# A nanobody against a bacterial four helix bundle protein

The target was a bacterial four helix bundle protein: MIKSVFDLEVFNLAYSFAMEIFQATRNFPKEERYSLTDQIVRASRSVAANIAEGRGKRIYENEFKKHLIYGMGSLEESKVWLLFAKDCGYLEIQTYQTLSAKSDLLGSKIYKLYENWKTF

The starting nanobody, numbered sequentially along its chain, was: QVQLAETGGGLVQPGGARTLSCAASESILIFPKMGWYRQAPGKPRELVAEISSVGDTKYGDSLKGRFTISRDNAANTVNLQMNNLAPEDTALYYCNAQMPTPPGPRSYWGQGTQVTVSS

Computed backbone of the complex, before any changes:
């Protein structure tokens, strides 16, 4: 088995989360294209990107953990944009609740990786 | 490895109803798409129903109105309610879960549960 970032569970979950965000924003108003839509898509993709960058630096534990912290930050930013999307009426309540629950699951898995990482 | 387990199959009378359930070894929140497929002897596997993480559904062309897929994230199951069953519904029914991953989406399959419709 080839060990790449694509084999990392937390990366695949972050990638899936970003893709679901992308799909959910397809019907957002055109006026949001360069504001809320741009921000939430950027922030959600950044979660996966930071996990991948951290993995690329994984021999250096502090660098890996730093990027996991950046990833957790981008995830919290995504949750704020989800809240705005809900309150602006762009997301159905069930969609918001599901994406919010997935973000919580993703956050807990990133944190577990951060706490338990050992370079051996 | 994610494991999917189907239950609810068996013998049913024509016109009868049945609910299939799929349980996952991981939280189904990790799967943006889950569904049910079926395979009758000598035929290719075909889509019965699929459901997204946010509740969007798609059904096989001939199955609308008789079958209903639902997703219960809290119970960690995906269910297929089948009504007004006919002999042509006899098949092995498979649970499927998909996650978009590079270089291509990963797909997970259960072992299948047999539904047999006979008089």
């Amino acid at each position: 088995m080839i060990k790449s970032v694509f084999d990392l569970e937390v990366f695949n979950l972050a990638y899936s989360f970003a893709m679901e965000i992308f799909q959910a924003t397809r019907n957002f108003p055109k006026e949001e294209r360069y504001s809320l839509t741009d921000q939430i898509v950027r922030a959600s993709r950044s979660v996966a990107a930071n996990i991948a960058e951290g993995r690329g630096k994984r021999i250096y534990e502090n660098e890996f953990k730093k990027h996991l912290i950046y990833g957790m930050g981008s995830l919290e930013e995504s949750k704020v944009w989800l809240l705005f999307a809900k309150d602006c009426g762009y997301l159905e309540i069930q969609t918001y609740q599901t994406l919010s629950a997935k973000s919580d699951l993703l956050g807990s898995k990133i944190y577990k990786l951060y706490e338990n990482w050992k370079t051996f | 490895q994610v494991q999917l387990a189907e239950t609810g199959g068996g013998l049913v009378q024509p016109g009868g109803a049945r609910t299939l359930s799929c349980a996952a070894s991981e939280s189904i929140l990790i799967f943006p798409k889950m569904g049910w497929y079926r395979q009758a002897p000598g035929k290719p596997r075909e889509l019965v129903a699929e459901i997204s993480s946010v509740g969007d559904t798609k059904y096989g062309d001939s199955l609308k109105g008789r079958f209903t897929i639902s997703r219960d994230n809290a119970a960690n199951t995906v269910n297929l309610q089948m009504n007004n069953l006919a002999p042509e519904d006899t098949a092995l029914y498979y649970c499927n879960a998909q996650m978009p991953t590079p270089p291509g989406p990963r797909s997970y399959w259960g072992q299948g549960t047999q539904v047999t419709v006979s008089s």

Every structure and outcome here comes from computation, and none was measured.

## The loops facing target Glu20 and Asn12

Here's the takeaway for Pro32Asn + Gly55Ser: predicted binding improved. In CDR1, Asn32 rested against target Glu20, as the proline had. In CDR2, Ser55 brushed target Gln94 and Thr95, where glycine had made no lasting contact, and the neighboring Val54 gained a backbone hydrogen bond to target Thr95. That bond may have helped, though neither substitution was tested alone. Both were carried forward.

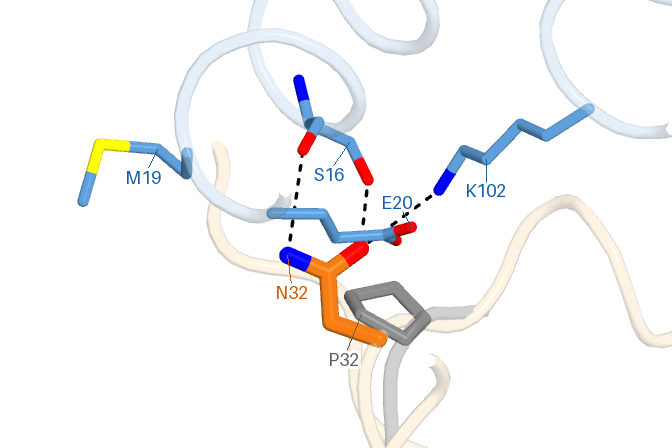
Pro32Asn, with the old side chain gray, the new one orange, and target Ser16, Met19, Glu20 and Lys102 blue. In every panel, a dashed line is a polar contact in that particular model; only those that persist from model to model count as bonds in the text.

Given Thr101Ser, predicted binding dropped below that of the best design so far. This CDR3 threonine had packed against target Asn12, while serine, a methyl group smaller, only grazed Asn12 and Tyr15. Despite some new contacts nearby, binder Met99 left target Leu13 and Ser16, and binder Arg106 lost its salt bridge to target Glu9. The methyl probably helped seat the loop, and threonine stayed.

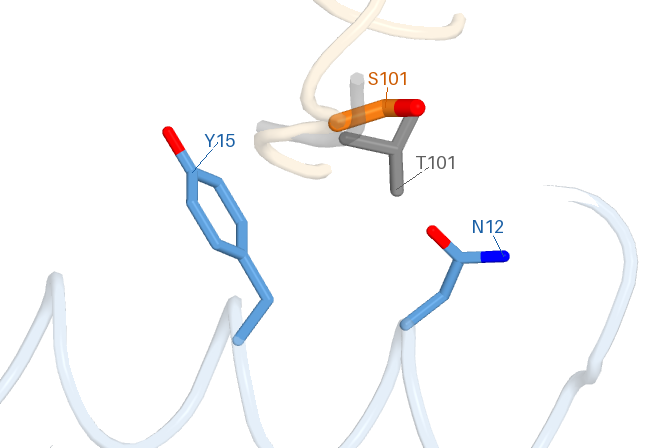
Thr101Ser beside target Asn12 and Tyr15.

Ser53Tyr + Arg106Asn was expected to leave affinity about intact. Tyr53 traded serine's hydrogen bond to target Glu20 for one to that residue's backbone, and reached target Thr98 and Leu99. Neutral Asn106 gave up the salt bridge, and hydrogen bonds to target Thr95 and Thr98 disappeared too. Gains and losses may have canceled, and the pair was not kept.

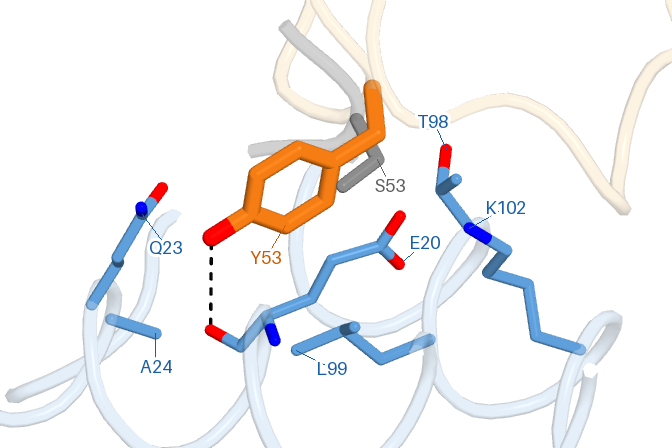
Ser53Tyr among target Glu20, Thr98 and Leu99.

## CDR1 and its neighboring loops

The Ile30Arg + Asn32Arg variant was predicted to lose much of its affinity. Binder Ile30 had lain against target Leu13, and binder Asn32 against Glu20. Arginine might seem a natural partner for that glutamate, but no reliable complex emerged. Perhaps the long, charged side chains could not fit.

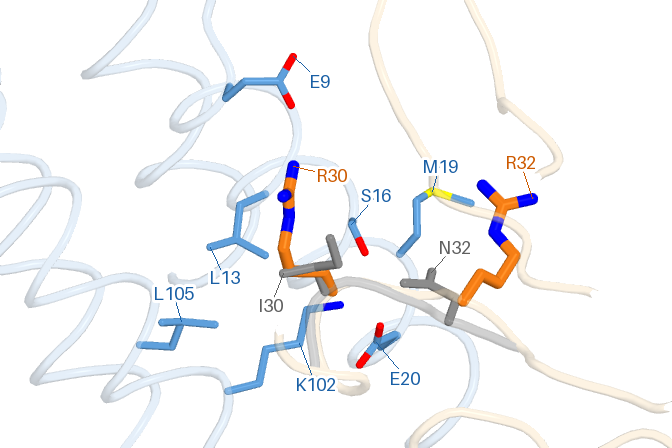
Ile30Arg + Asn32Arg, laid onto the earlier pose, near target Leu13, Ser16 and Glu20.

For Ser27Phe + Asn32Arg, the takeaway was that predicted binding deteriorated sharply. Binder Ser27 had only skimmed target Leu105, and the variant could not be placed with confidence. Seeing Arg32 fare badly again, now with Ile30 intact, cast suspicion on it without clearing the phenylalanine.

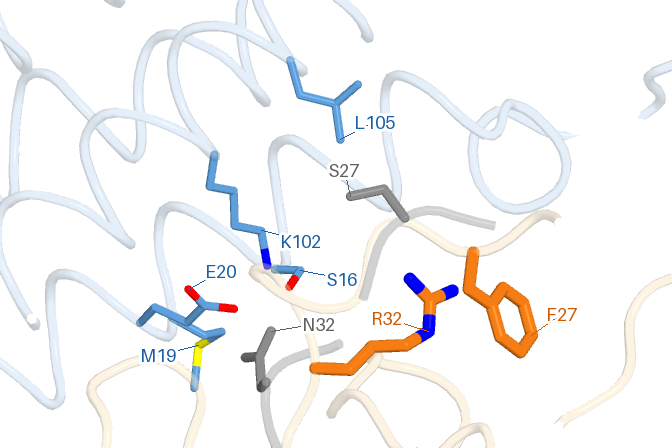
Ser27Phe + Asn32Arg, laid onto the earlier pose, near target Glu20, Lys102 and Leu105.

With Asn32Tyr + Pro102Leu, modeled binding fell steeply. Binder Pro102, in CDR3, had nestled against the target's aromatic Phe6, Phe11 and Tyr15. Leucine kept the hydrophobic character but removed the ring, while tyrosine added bulk beside target Glu20. Without a dependable structure, either could have been responsible.

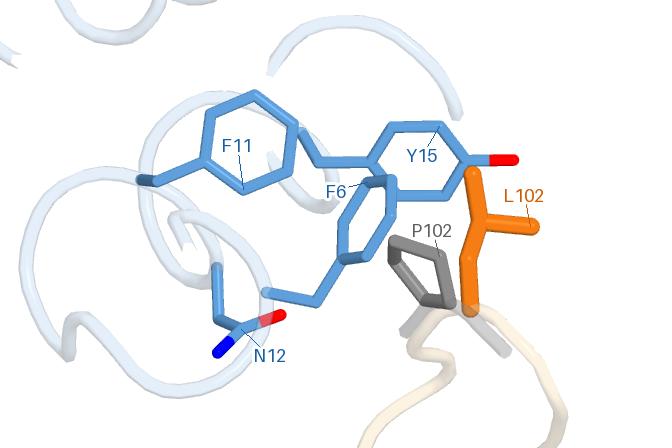
Pro102Leu beside target Phe6, Phe11, Asn12 and Tyr15.

Leu29Glu + Thr101Leu was expected to lower affinity greatly. Binder Leu29 had touched target Ala101 and hydrogen-bonded through its backbone to Lys102. A carboxylate plausibly suited that alanine poorly, but the contact with target Asn12 had also been altered, and the binding mode was uncertain.

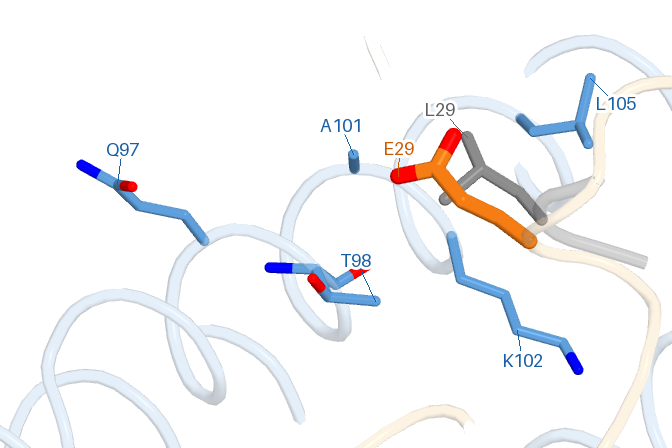
Leu29Glu, laid onto the earlier pose, near target Ala101, Lys102 and Leu105.

The Ile30Ala + Asn32Met variant lost a great deal of predicted affinity and had no trustworthy pose. Alanine may have been too short to reach target Leu13, and methionine replaced a compact amide with a longer, nonpolar chain beside target Glu20.

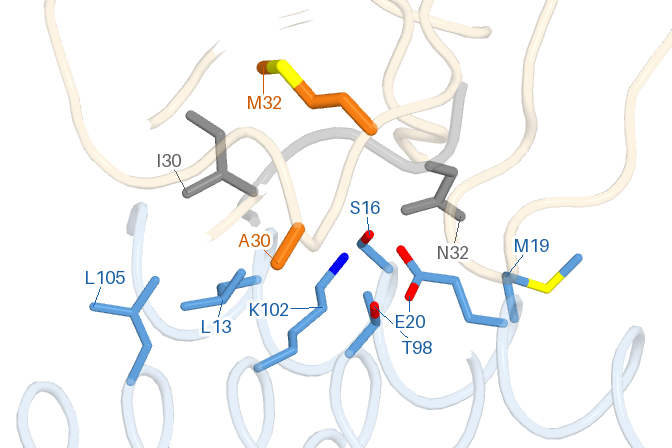
Ile30Ala + Asn32Met, laid onto the earlier pose, near target Leu13, Ser16 and Glu20.

The takeaway for Leu29Pro + Phe31Leu was much weaker predicted binding, with the complex unresolved. Proline restricts the backbone and lacks an amide hydrogen, so it may have distorted CDR1 beside target Lys102. Binder Phe31 had made only glancing contact with target Glu20 and Lys102, but could have supported the loop itself.

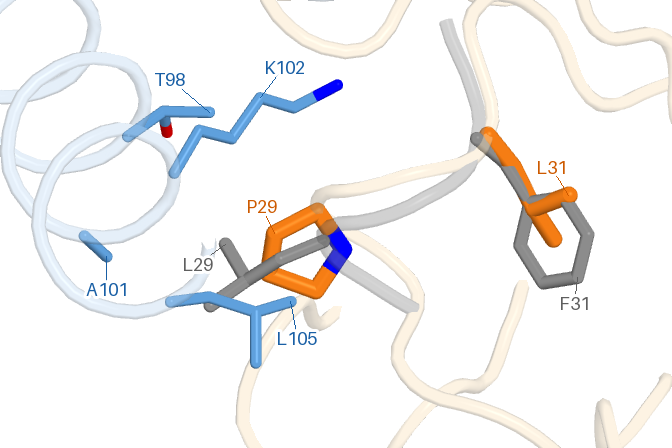
Leu29Pro + Phe31Leu beside target Thr98, Ala101, Lys102 and Leu105.

Given Ser53His + Thr101Leu, computed binding dropped a long way. The binder's serine had hydrogen-bonded to target Glu20, and its threonine had sat against target Asn12. Both replacements were larger, but no convincing pose showed what they did. The best design so far still carried only Pro32Asn + Gly55Ser.

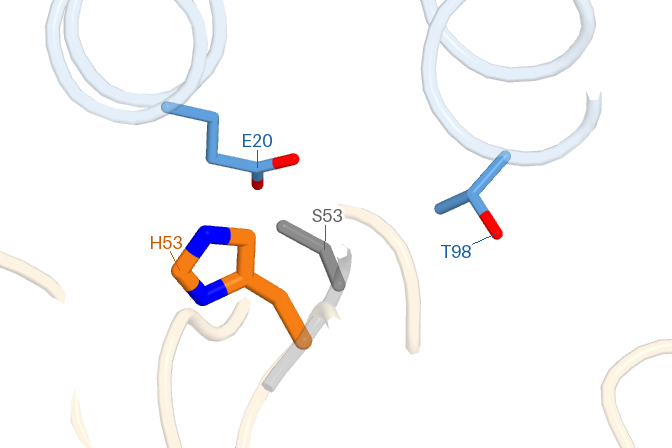
Ser53His beside target Glu20 and Thr98.

## CDR3 and the helix around target Tyr15

Pro100Tyr + Pro102Gly was expected to raise affinity. Binder Pro100 had contacted target Ser16 and Met19, and the broader tyrosine extended that reach to Tyr15 and Glu20. Gly102 surrendered proline's aromatic contacts but made a backbone hydrogen bond to target Asn12, while binder Pro103 settled onto target Phe6. A more flexible loop may have accommodated the new ring. Both substitutions were carried forward.

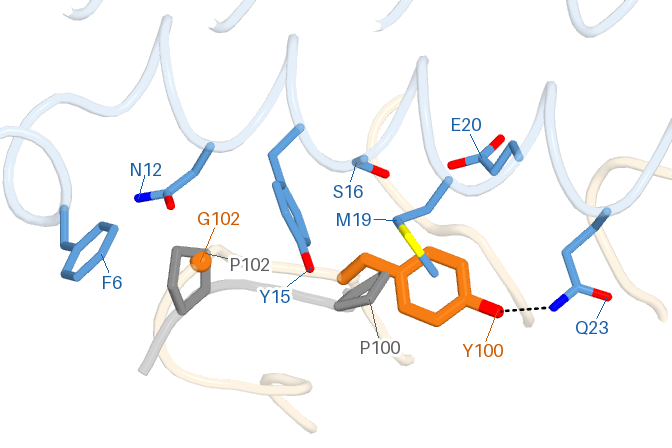
Pro100Tyr + Pro102Gly among target Phe6, Asn12, Tyr15, Ser16, Met19 and Glu20.

The Thr101Leu variant was predicted to lose substantial affinity against this new best design so far. Leucine still touched target Asn12, but binder Ile30 lost a backbone hydrogen bond to target Lys102, and binder Met99 and Tyr100 parted from target Leu13 and Glu20, respectively. A larger side chain without a hydroxyl seemed to disturb the wider fit. It may also have hurt the earlier pairs containing it.

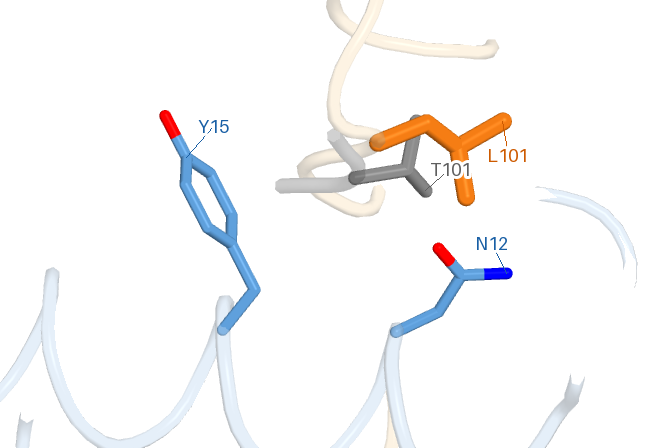
Thr101Leu beside target Asn12 and Tyr15.

Here's the takeaway for Tyr100Leu + Arg106Gly: predicted binding deteriorated severely. Leu100 held on to target Tyr15 and Met19 but missed Ser16 and Glu20, and Gly106 could not form the salt bridge to target Glu9. Either loss may have mattered, and both substitutions were discarded.

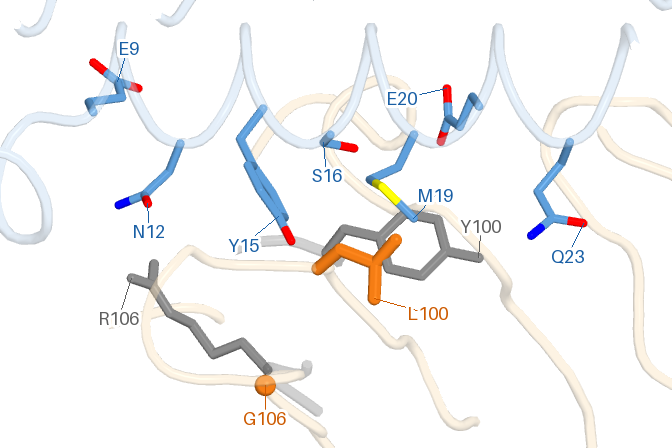
Tyr100Leu + Arg106Gly among target Glu9, Tyr15, Ser16, Met19 and Glu20.

## CDR2 and the surrounding contacts

With Leu29Ile + Ser53Arg, modeled binding plunged, and no clear binding mode emerged. Binder Leu29 had rested on target Ala101 and Lys102, and isoleucine branches closer to the backbone. Arginine offered a complementary charge to target Glu20, but perhaps could not reproduce serine's close hydrogen bond.

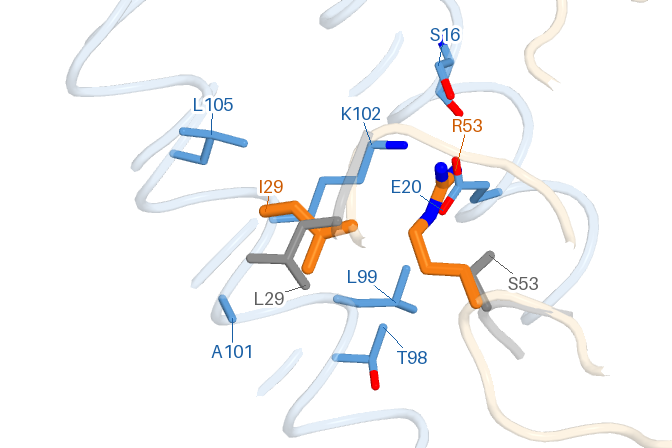
Leu29Ile + Ser53Arg, laid onto the earlier pose, near target Glu20, Ala101 and Lys102.

Ser55Val was expected to leave affinity essentially unchanged. The serine had by now formed a hydrogen bond to target Thr95, which valine exchanged for packing against Gln94 and Thr95. Elsewhere, binder Ile30 lost its bond to target Lys102, and binder Tyr100 its contact with Glu20. The new packing apparently compensated, but serine was retained.

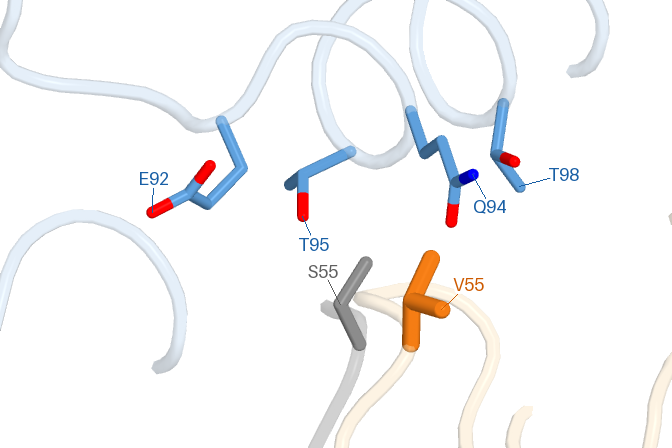
Ser55Val beside target Glu92, Gln94, Thr95 and Thr98.

The Val54Trp + Thr101Trp variant suffered a large loss of predicted affinity. Binder Val54 had fitted against target Ala24 and Thr95, and binder Thr101 against Asn12. Tryptophan could have crowded either site, though the modeled complex was too uncertain to say.

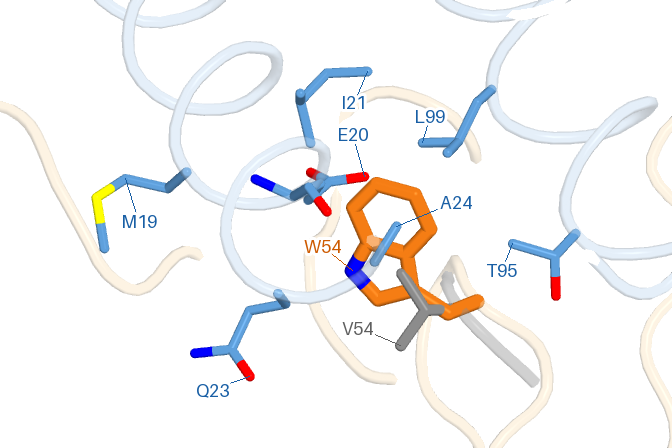
Val54Trp, laid onto the earlier pose, near target Glu20, Ala24, Thr95 and Leu99.

For Ser53Asn, the takeaway was that predicted binding improved. Asparagine preserved the hydrogen bond to target Glu20 and added packing against Glu20 and Thr98. Binder Asn32 also gained hydrogen bonds to target Glu20 and to the side chain and backbone of Ser16. This polar network seemed to outweigh losing the bond from binder Ile30 to target Lys102 and the contacts of binder Tyr100 with target Ser16 and Glu20. The substitution was carried forward.

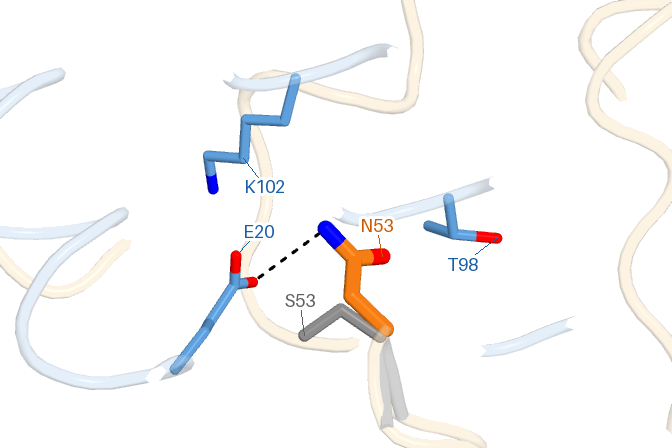
Ser53Asn beside target Glu20, Thr98 and Lys102.

Given Phe31Leu + Ser55Asp, computed binding fell far below that of the best design so far. Aspartate replaced the hydroxyl bonded to target Thr95 with a negative charge, possibly unwelcome near target Glu92. CDR1 also lost an aromatic ring, and no reliable pose separated the explanations.

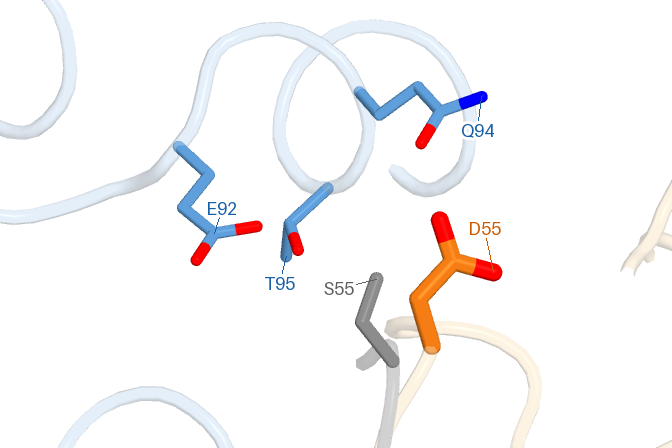
Ser55Asp, laid onto the earlier pose, near target Glu92, Gln94 and Thr95.

Phe31Val + Gly102Arg was expected to lower affinity sharply. Val31, like the phenylalanine, hardly met target Glu20 and Lys102. Arg102 lay against target Phe6 and Tyr15 but lacked glycine's backbone hydrogen bond to Asn12. That lost bond, or a less well supported CDR1, could explain the result.

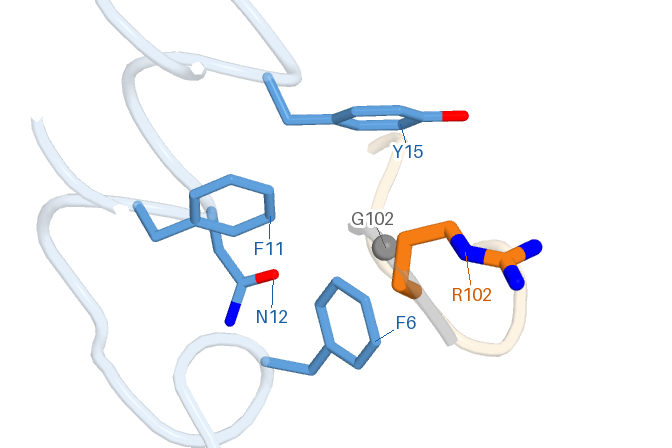
Gly102Arg beside target Phe6, Phe11, Asn12 and Tyr15.

## The whole interface

The best design overall combined Pro32Asn + Ser53Asn + Gly55Ser + Pro100Tyr + Pro102Gly. It had a confidently modeled interface and was predicted to bind far better than the starting nanobody.

Its sequence was: QVQLAETGGGLVQPGGARTLSCAASESILIFNKMGWYRQAPGKPRELVAEISNVSDTKYGDSLKGRFTISRDNAANTVNLQMNNLAPEDTALYYCNAQMYTGPGPRSYWGQGTQVTVSS

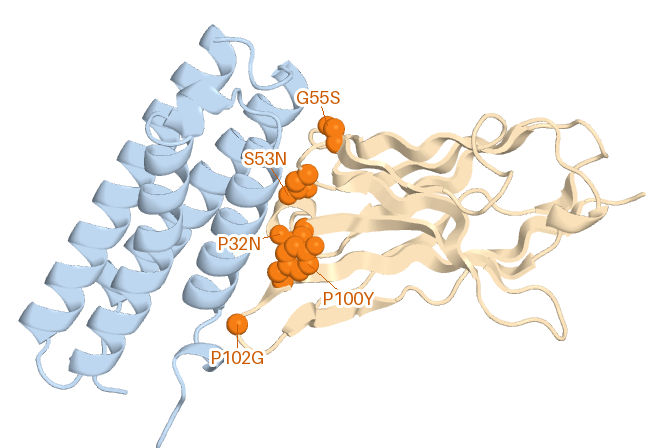
The final complex, with the target pale blue, the binder pale orange, and side chains that differ from the start as orange spheres.

So what did this target want? Around its Ser16 and Glu20, the predictions favored compact hydrogen-bonding side chains, with asparagine at binder positions 32 and 53. Hydrophobic residues flanked them: binder Leu29 on target Ala101, Ile30 and Met99 on target Leu13, and Val54 on target Ala24 and Leu99. Binder position 55 accepted serine or valine.

In CDR3, the predictions favored aromatic Tyr100 against target Tyr15 and Met19, paired with flexible Gly102. Between them, threonine suited target Asn12 better than either serine or leucine. Binder Pro103 covered target Phe6, while binder Arg106 and Asp56 formed salt bridges to target Glu9 and Arg26, respectively.

Beyond keeping Thr101, the warnings came from paired substitutions and were less certain. The predictions disfavored designs that put long or bulky side chains at binder position 32, tryptophan at 54 or aspartate at 55. They also disfavored every design that replaced Leu29, Ile30 or Phe31, even though that phenylalanine scarcely reached the target.